Minibinder substitutions against a YdaT domain protein

The target is a bacterial toxin YdaT domain-containing protein from Enterobacterales, possibly a single domain of it: MEIKHEHLRDALRGWATELTQRTVTAEITRAYFALDLNRPHLERIEQADGTVDFDAWRNNKQRIFRWLDSDTERARQKIRLLQPAILAALPAELRARLVAGTSISYLAIRALKEHQDVVAAALLNASRVDFERECDEAERSLRELRQAYSALH

The starting design is a 91-residue minibinder: MKAKKYKKLKNLLEELIEKLKEAYNLVSDELKKDIEKMIKTFKKILDKLKSEYSDGDSHSPISDDILDFISYYLRQEEFILDLVLKEKKKK

Co-folded model of the target and the binder:
Amino acid sequence: MEIKHEHLRDALRGWATELTQRTVTAEITRAYFALDLNRPHLERIEQADGTVDFDAWRNNKQRIFRWLDSDTERARQKIRLLQPAILAALPAELRARLVAGTSISYLAIRALKEHQDVVAAALLNASRVDFERECDEAERSLRELRQAYSALH
Amino acid sequence: MKAKKYKKLKNLLEELIEKLKEAYNLVSDELKKDIEKMIKTFKKILDKLKSEYSDGDSHSPISDDILDFISYYLRQEEFILDLVLKEKKKK
Repeated sequence: MEIKHEHLRDALRGWATELTQRTVTAEITRAYFALDLNRPHLERIEQADGTVDFDAWRNNKQRIFRWLDSDTERARQKIRLLQPAILAALPAELRARLVAGTSISYLAIRALKEHQDVVAAALLNASRVDFERECDEAERSLRELRQAYSALH
Repeated sequence: MKAKKYKKLKNLLEELIEKLKEAYNLVSDELKKDIEKMIKTFKKILDKLKSEYSDGDSHSPISDDILDFISYYLRQEEFILDLVLKEKKKK
């Protein structure tokens, strides 16, 4: 699933506003180890006996939120590698909005292109076959966008 | 009649271009190139309409039916673009 860094950033910032960065970090770290991920490097917070490593917790928080807030390609790569754990940790409502919101943006831009192509075809006297093809593509793209939009509401 | 339709189309295209510039600032870097291309294409469409309706006695090969058809699709593009802008501005 391709989810843009900015969308993940916005979702996690909103979630951390409701809970805390510490709580968000704990949930992401739990999912990270449950999925058996090994990149990017995160430290285990909870030991087998239930004890908590507060230094590991702080280190993970600093890593995750520094990567999230950074615009460097290296930080973006760290977040991409962490994405499965982020998605698993997110509350179902936030995960659904994040996935649907990403799909909405992509589908909307595609629909804009297809509709623009119809206008261009009409103005440039495209062949009847090409014009009808563009119309069909525009209608299909709009239908897909409407279906995705309805999933959010 | 045609002059009124042309003016409405011109205003709609100009509004769409401004909304695309706004969306450019809100979307991911992957989508920015697509938006730049769409802006360029809308400017070409606007220039074509201006050249065909720039004087009062010019007769355009563009029929009223084609103008109505284009208007319908441009309003759909406005609706779609408004969805993008609403979604990005909620946060």

The binder lays its second and third helices along a helical stretch of the target that runs from about Ser105 to Leu123. Here the target offers the hydrophobic side chains of Ile109, Leu112, Val119 and Leu123, with polar His115 and Gln116 in the middle. From helix 2, binder Leu31 and Ile35 cover target Ile109, while Met38, Thr41 and Phe42 surround target Gln116. From helix 3, binder Tyr73, Gln76 and Glu77 meet target His115, and Ile80 sits in a nonpolar patch around target Leu112. All structures and all effects on binding described here are computed predictions, not measurements.

1. Introduced into the binder, tyrosine in place of Phe69 gives a predicted affinity that is conserved. On helix 3, the phenylalanine lies against target Val118, Ala122 and Phe131, whereas the tyrosine keeps only Phe131. Nearby, binder Ile66 picks up target Ala122, and binder Tyr73 reaches target Cys135 and hydrogen-bonds to Glu139. The losses and gains may offset each other, and the starting design stands.

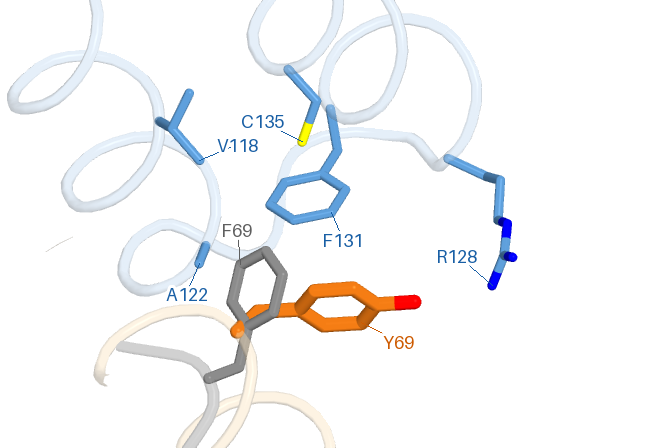
Tyrosine (new, orange) in place of binder Phe69 (old, gray), with target Val118, Ala122, Phe131 and Cys135 in blue. Here and below, any dashes link polar atoms that lie close in one sampled model; the description keeps to bonds found in a majority of the models.

2. The mutant with tryptophan in place of Glu30 probably binds about as strongly as the starting design. The glutamate, on helix 2, only grazes target Lys4, while the large indole ring rests on target Arg97, Ala100 and Tyr106. This extra packing at the edge of the site brings no evident benefit, and the substitution is not kept.

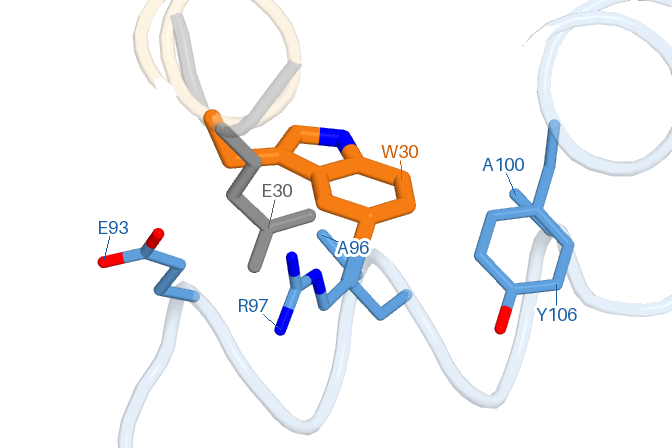
Tryptophan in place of binder Glu30 beside target Arg97, Ala100 and Tyr106, with the old binder superimposed on the new pose.

3. With proline in place of Ser28 and leucine in place of Met38, the binder likely ranks above the starting design. Ser28, in the loop before helix 2, brushes target Glu6, and the proline has no lasting contact with the target. Leu38 retains the methionine's contacts with target Leu112, Lys113 and Gln116, including a hydrogen bond from its own backbone to Gln116, but lets go of Ile109. Proline may stiffen the loop, and leucine may fill much the same space with less flexibility, but neither can be credited alone. Both are carried forward.

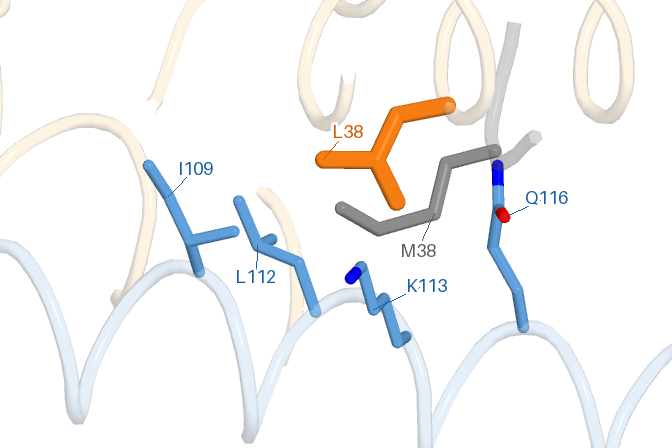
Leucine in place of binder Met38, with target Ile109, Leu112, Lys113 and Gln116.

4. With alanine in place of Phe69, asparagine in place of Gln76 and asparagine in place of Lys91, predicted binding rises over the best design so far. Ala69 gives up the ring's packing against target Val118 and Ala122 and is barely within reach of Phe131, while binder Ile66 takes up the Ala122 contact. Asn76 both touches and hydrogen-bonds to target His115, a bond that Gln76 makes in the starting design but lacks in mutant 3. Terminal Asn91 only skims target Asp10. Elsewhere, binder Leu38 gains target Ile109, and binder Glu30 comes close to the like charge of target Glu2. The restored hydrogen bond may help, though the effects cannot be separated, and all three substitutions are kept.

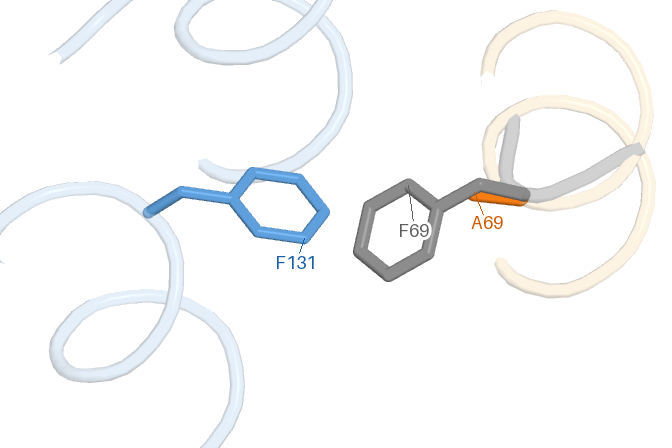
Alanine in place of binder Phe69 near target Phe131, with the old binder superimposed on the new pose.

5. Introduced into this design, glutamate in place of Phe42 improves the computed affinity. The phenyl ring on helix 2 presses against target Gln116, whereas the glutamate hydrogen-bonds to it. Binder Ile45 trades target Leu123 for Gln116, and binder Leu38 stops packing against Gln116. A reasonable inference is that a bulky nonpolar ring is a poor neighbour for this polar amide, so its removal may matter more than the new bond. Glu42 joins the best design so far.

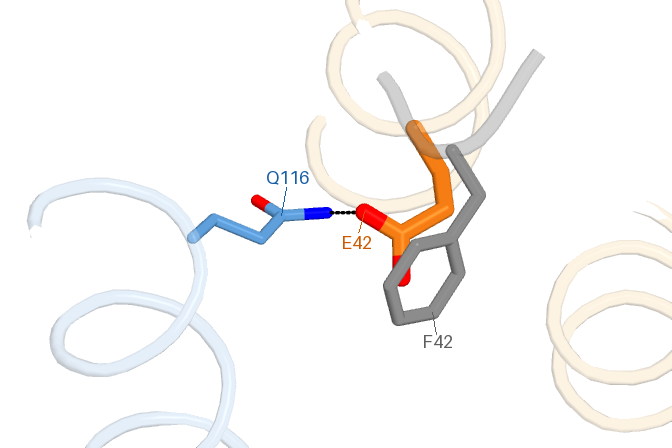
Glutamate in place of binder Phe42, with target Gln116.

6. The mutant with glutamate in place of Lys21, leucine in place of Ile45 and glutamate in place of Lys88 probably binds as strongly as the best design so far. Position 21, on helix 1, makes no stable contact with the target in either form. Leu45 keeps target Gln116 and Val119 and adds Ala120 and Leu123. Glu88, late in helix 3, hydrogen-bonds to target Ser105 as the lysine does and adds a salt bridge to target Lys4. The contacts do not explain why these additions bring no advantage, and none of the substitutions is retained.

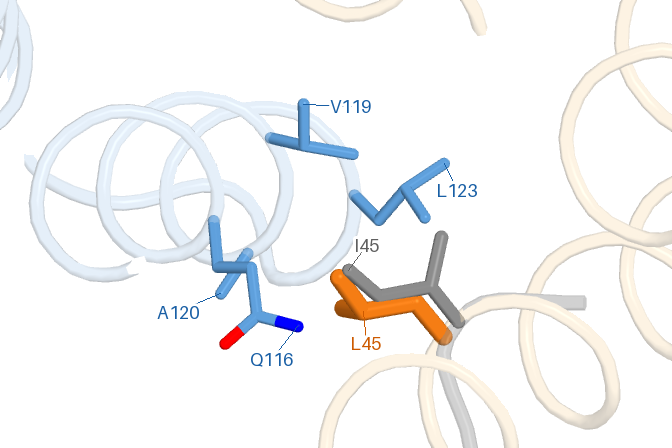
Leucine in place of binder Ile45, with target Gln116, Val119, Ala120 and Leu123.

7. With only glutamate in place of Lys88, the binder likely ranks alongside the best design so far. The hydrogen bond to target Ser105 persists and binder Ile80 gains target His115, but the salt bridge of mutant 6 does not appear. A serine hydroxyl can donate or accept a hydrogen bond, which may be why either charge serves here. Lys88 stays.

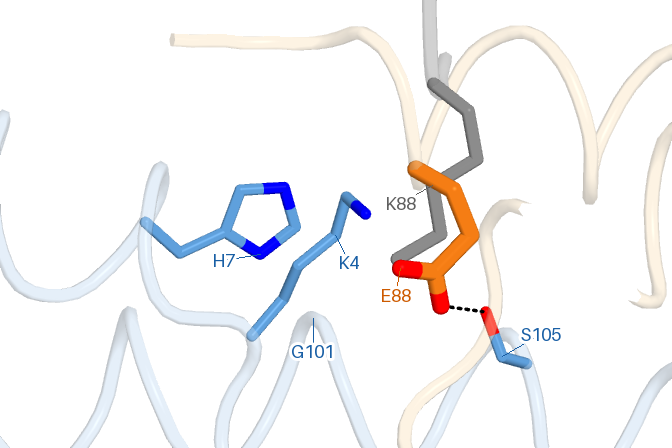
Glutamate in place of binder Lys88, with target Lys4, His7, Gly101 and Ser105.

8. With isoleucine in place of Glu52 and threonine in place of Ile66, modelled binding stays level. Glu52 on helix 2 has no regular partner on the target, and the isoleucine only just reaches target Leu123. Thr66 rests on target Ala122 as Ile66 does, plausibly because it too is β-branched and offers a methyl group. Binder Lys90 also gains a hydrogen bond to target His153. Neither substitution is carried forward.

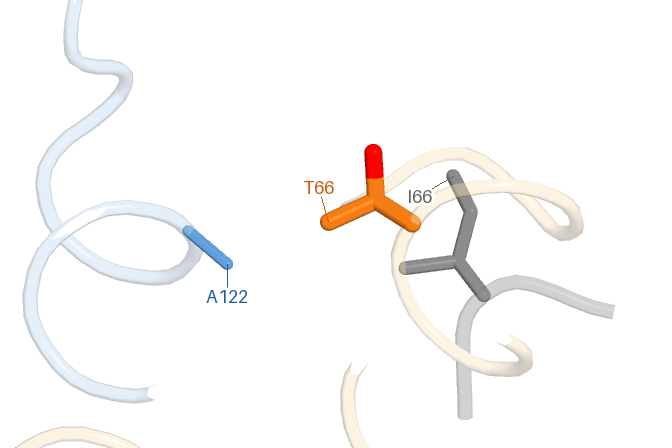
Threonine in place of binder Ile66, with target Ala122.

9. Introduced together, threonine in place of Ile66, alanine in place of Leu81 and glutamate in place of Lys88 leave the predicted affinity about the same. Thr66 and Glu88 preserve the contacts with target Ala122 and Ser105, respectively. Ala81 loses most of the leucine's packing against target Leu112, while binder Leu83 gains target Leu145. The loss may be tolerable because binder Leu38, Glu77 and Ile80 also cover Leu112. The best design so far is unchanged.

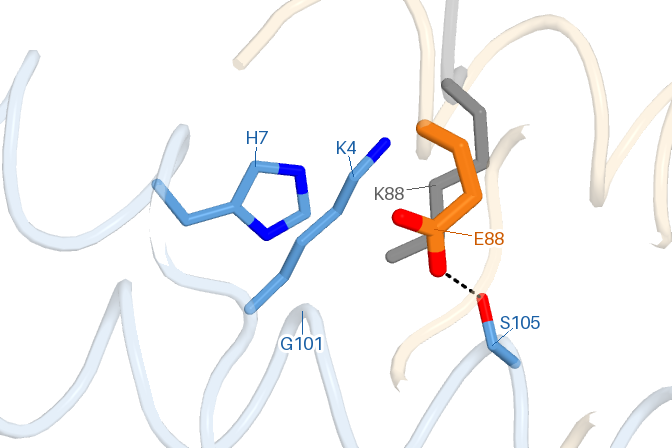
Glutamate in place of binder Lys88 in the triple mutant, with target Lys4, His7, Gly101 and Ser105.

10. The mutant with leucine in place of Ile62 is expected to bind as strongly as the best design so far. This loop residue goes from a glancing contact with target Leu123 to similarly light ones with Ala122, Leu123 and Asn125, and binder Ile45 regains target Leu123. Exchanging hydrophobic isomers at the rim probably alters little of the buried surface, and Ile62 remains.

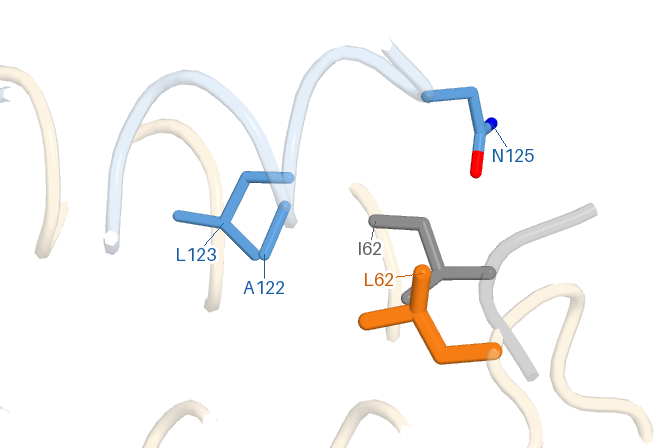
Leucine in place of binder Ile62, with target Ala122, Leu123 and Asn125.

11. With glutamine in place of Glu42, serine in place of Ala69 and glutamine in place of Phe79, the binder likely ranks level with the best design so far. Gln42 still hydrogen-bonds to target Gln116, which suggests that no charge is needed there. Ser69, like the alanine, scarcely meets target Phe131. Phe79 on helix 3 lies against target Leu142 and Arg146, whereas the glutamine merely brushes Arg146, so the ring seems dispensable in this combination. These substitutions are set aside.

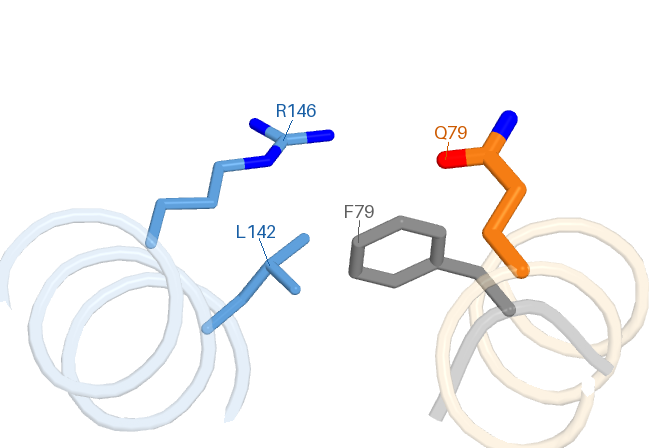
Glutamine in place of binder Phe79, with target Leu142 and Arg146.

12. With lysine in place of Leu31, valine in place of Leu49 and phenylalanine in place of Asn91, computed binding holds steady. Lys31 loses the leucine's contact with target Ser105 but keeps Ile109, presumably through the aliphatic part of its side chain. Val49 packs against target Leu123, which Leu49 hardly reaches, and binder Ile62 settles against it too. Position 91 has no persistent target contact in either model. A small loss at one end of helix 2 may balance a small gain at the other, and the mutant is not adopted.

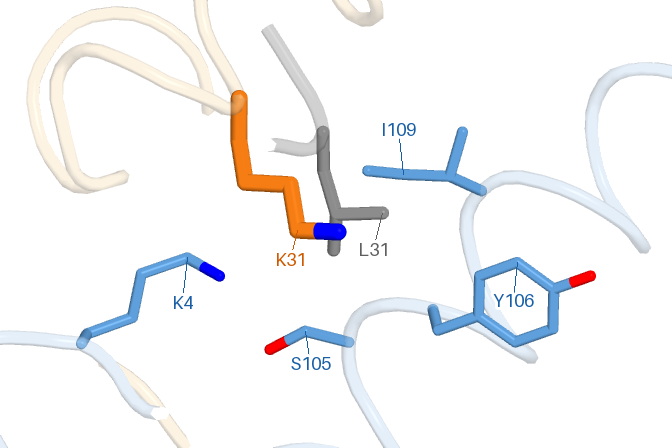
Lysine in place of binder Leu31, with target Lys4, Ser105, Tyr106 and Ile109.

13. Introduced into the binder, asparagine in place of Asp29 conserves the expected affinity. At the start of helix 2, neither side chain consistently touches the target, so removing the negative charge probably has little bearing on the interface. Asp29 is retained.

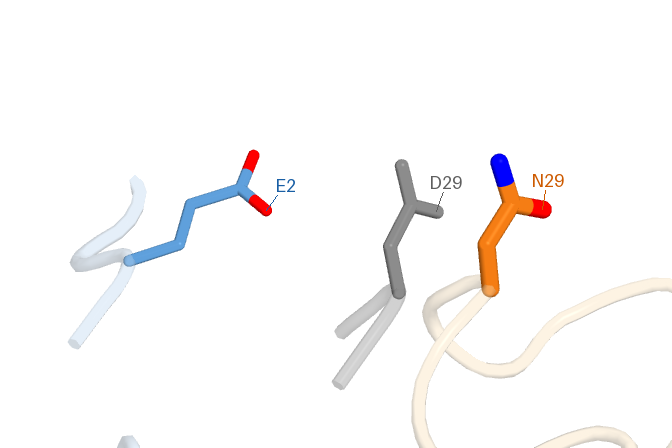
Asparagine in place of binder Asp29, with target Glu2.

14. The mutant with glycine in place of Glu42 probably binds as strongly as the best design so far. Glycine loses the hydrogen bond to target Gln116 and makes only faint contact with it. Since glutamate, glutamine (in a triple mutant) and glycine fare alike, the gain in mutant 5 more plausibly comes from removing phenylalanine than from adding a hydrogen bond. Glu42 stays in the design.

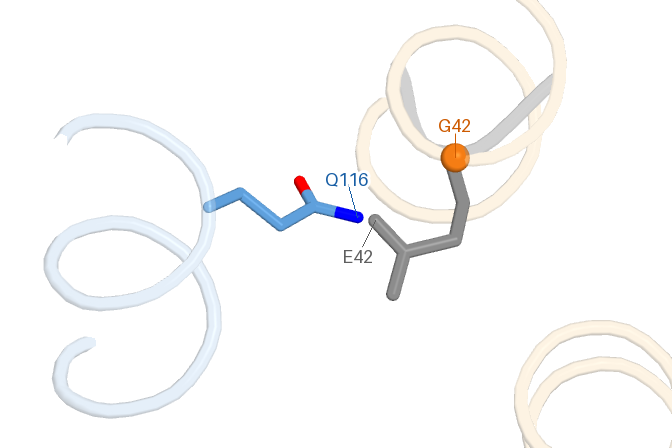
Glycine in place of binder Glu42, with target Gln116.

15. With leucine in place of Ile17, serine in place of Glu30 and leucine in place of Ile80, the binder likely ranks below the best design so far. Position 17 on helix 1 stays out of the interface, and Ser30 drops the glutamate's slight contacts with target Glu2 and Thr102. Ile80 nestles among target Ala108, Ala111, Leu112, Leu142 and Leu145, and the leucine exchanges Leu145 for His115. Along helix 2, binder Leu31 loses target Ser105, and binder Asp34 and Leu38 lose target Ile109. New packing of binder Leu38, Ile45 and Leu83 against target Gln116, Leu123 and Ile104, respectively, does not appear to compensate. Leucine's different branching may fit less well at position 80 and shift the binder, although the other substitutions could also be responsible. None is kept.

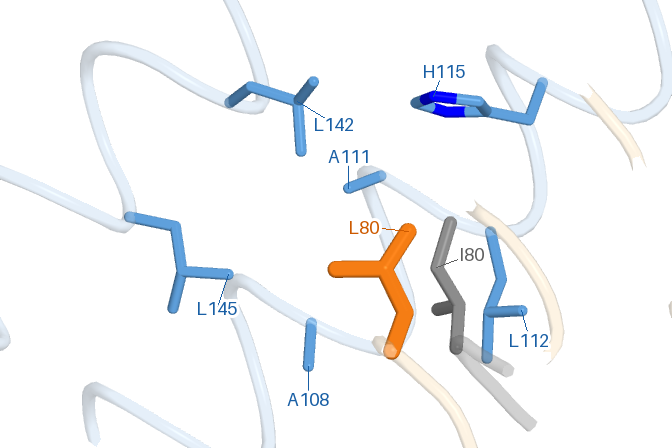
Leucine in place of binder Ile80, with target Ala108, Ala111, Leu112, His115, Leu142 and Leu145.

16. With isoleucine in place of Glu87, predicted binding stays level. The glutamate, near the end of helix 3, lightly touches target Tyr149 and His153. The isoleucine packs against target Ile104 and Tyr149, and binder Leu83 gains target Leu145. A nonpolar side chain suits these neighbours, but the position may be too peripheral to add much, and Glu87 remains.

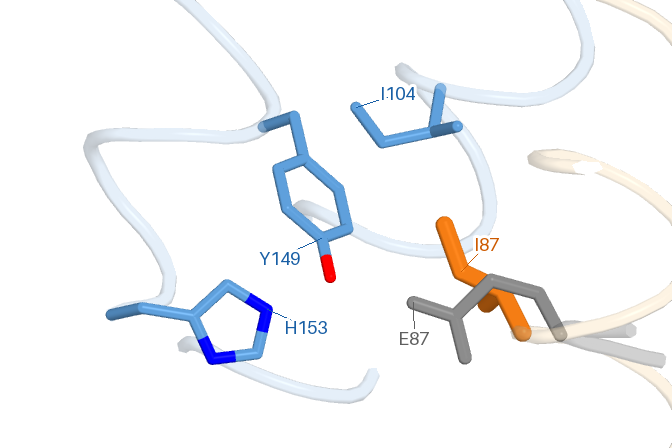
Isoleucine in place of binder Glu87, with target Ile104, Tyr149 and His153.

The best design overall is mutant 5, which is predicted to bind far better than the starting design and has a confidently modelled interface. It carries Pro28, Leu38, Glu42, Ala69, Asn76 and Asn91, and its sequence is: MKAKKYKKLKNLLEELIEKLKEAYNLVPDELKKDIEKLIKTEKKILDKLKSEYSDGDSHSPISDDILDAISYYLRNEEFILDLVLKEKKKN

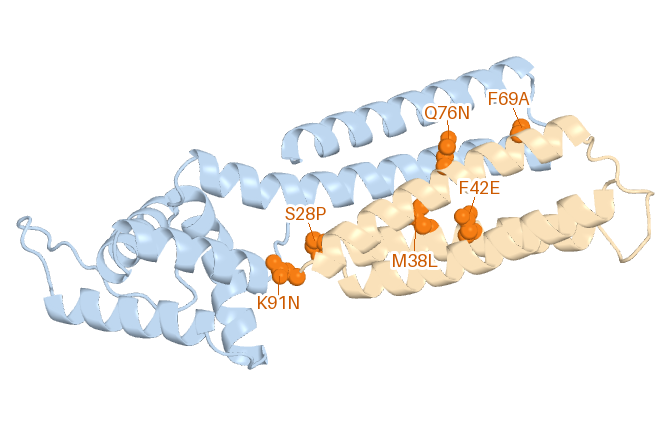
The final complex, with the target in pale blue, the binder in pale orange and the side chains that differ from the start as orange spheres.

The predictions favor a pair of helices that cover the target's hydrophobic residues with aliphatic side chains. Binder Leu31, Ile35 and Leu38 enclose target Ile109, binder Ile45, Ile70 and Leu74 cover target Val119, and binder Ile80 fills the patch between target Leu112, Leu142 and Leu145. The polar residues take polar partners: binder Asn76 hydrogen-bonds to target His115, binder Tyr73 lies against that histidine and bonds to target Glu139, and binder Asp34 pairs with target Lys113. Several of these positions are never varied, so their roles rest on the modelled contacts alone.

Opposite target Gln116, the predictions favor a polar or very small residue at binder position 42, and phenylalanine there is the clearest thing to avoid. Position 69 needs no aromatic ring. Isoleucine is the safer choice at position 80, though the evidence against leucine comes only from a triple mutant. Extra hydrophobic contact at rim positions 30 and 87, or a reversed charge at 88, is tolerated but adds no predicted binding.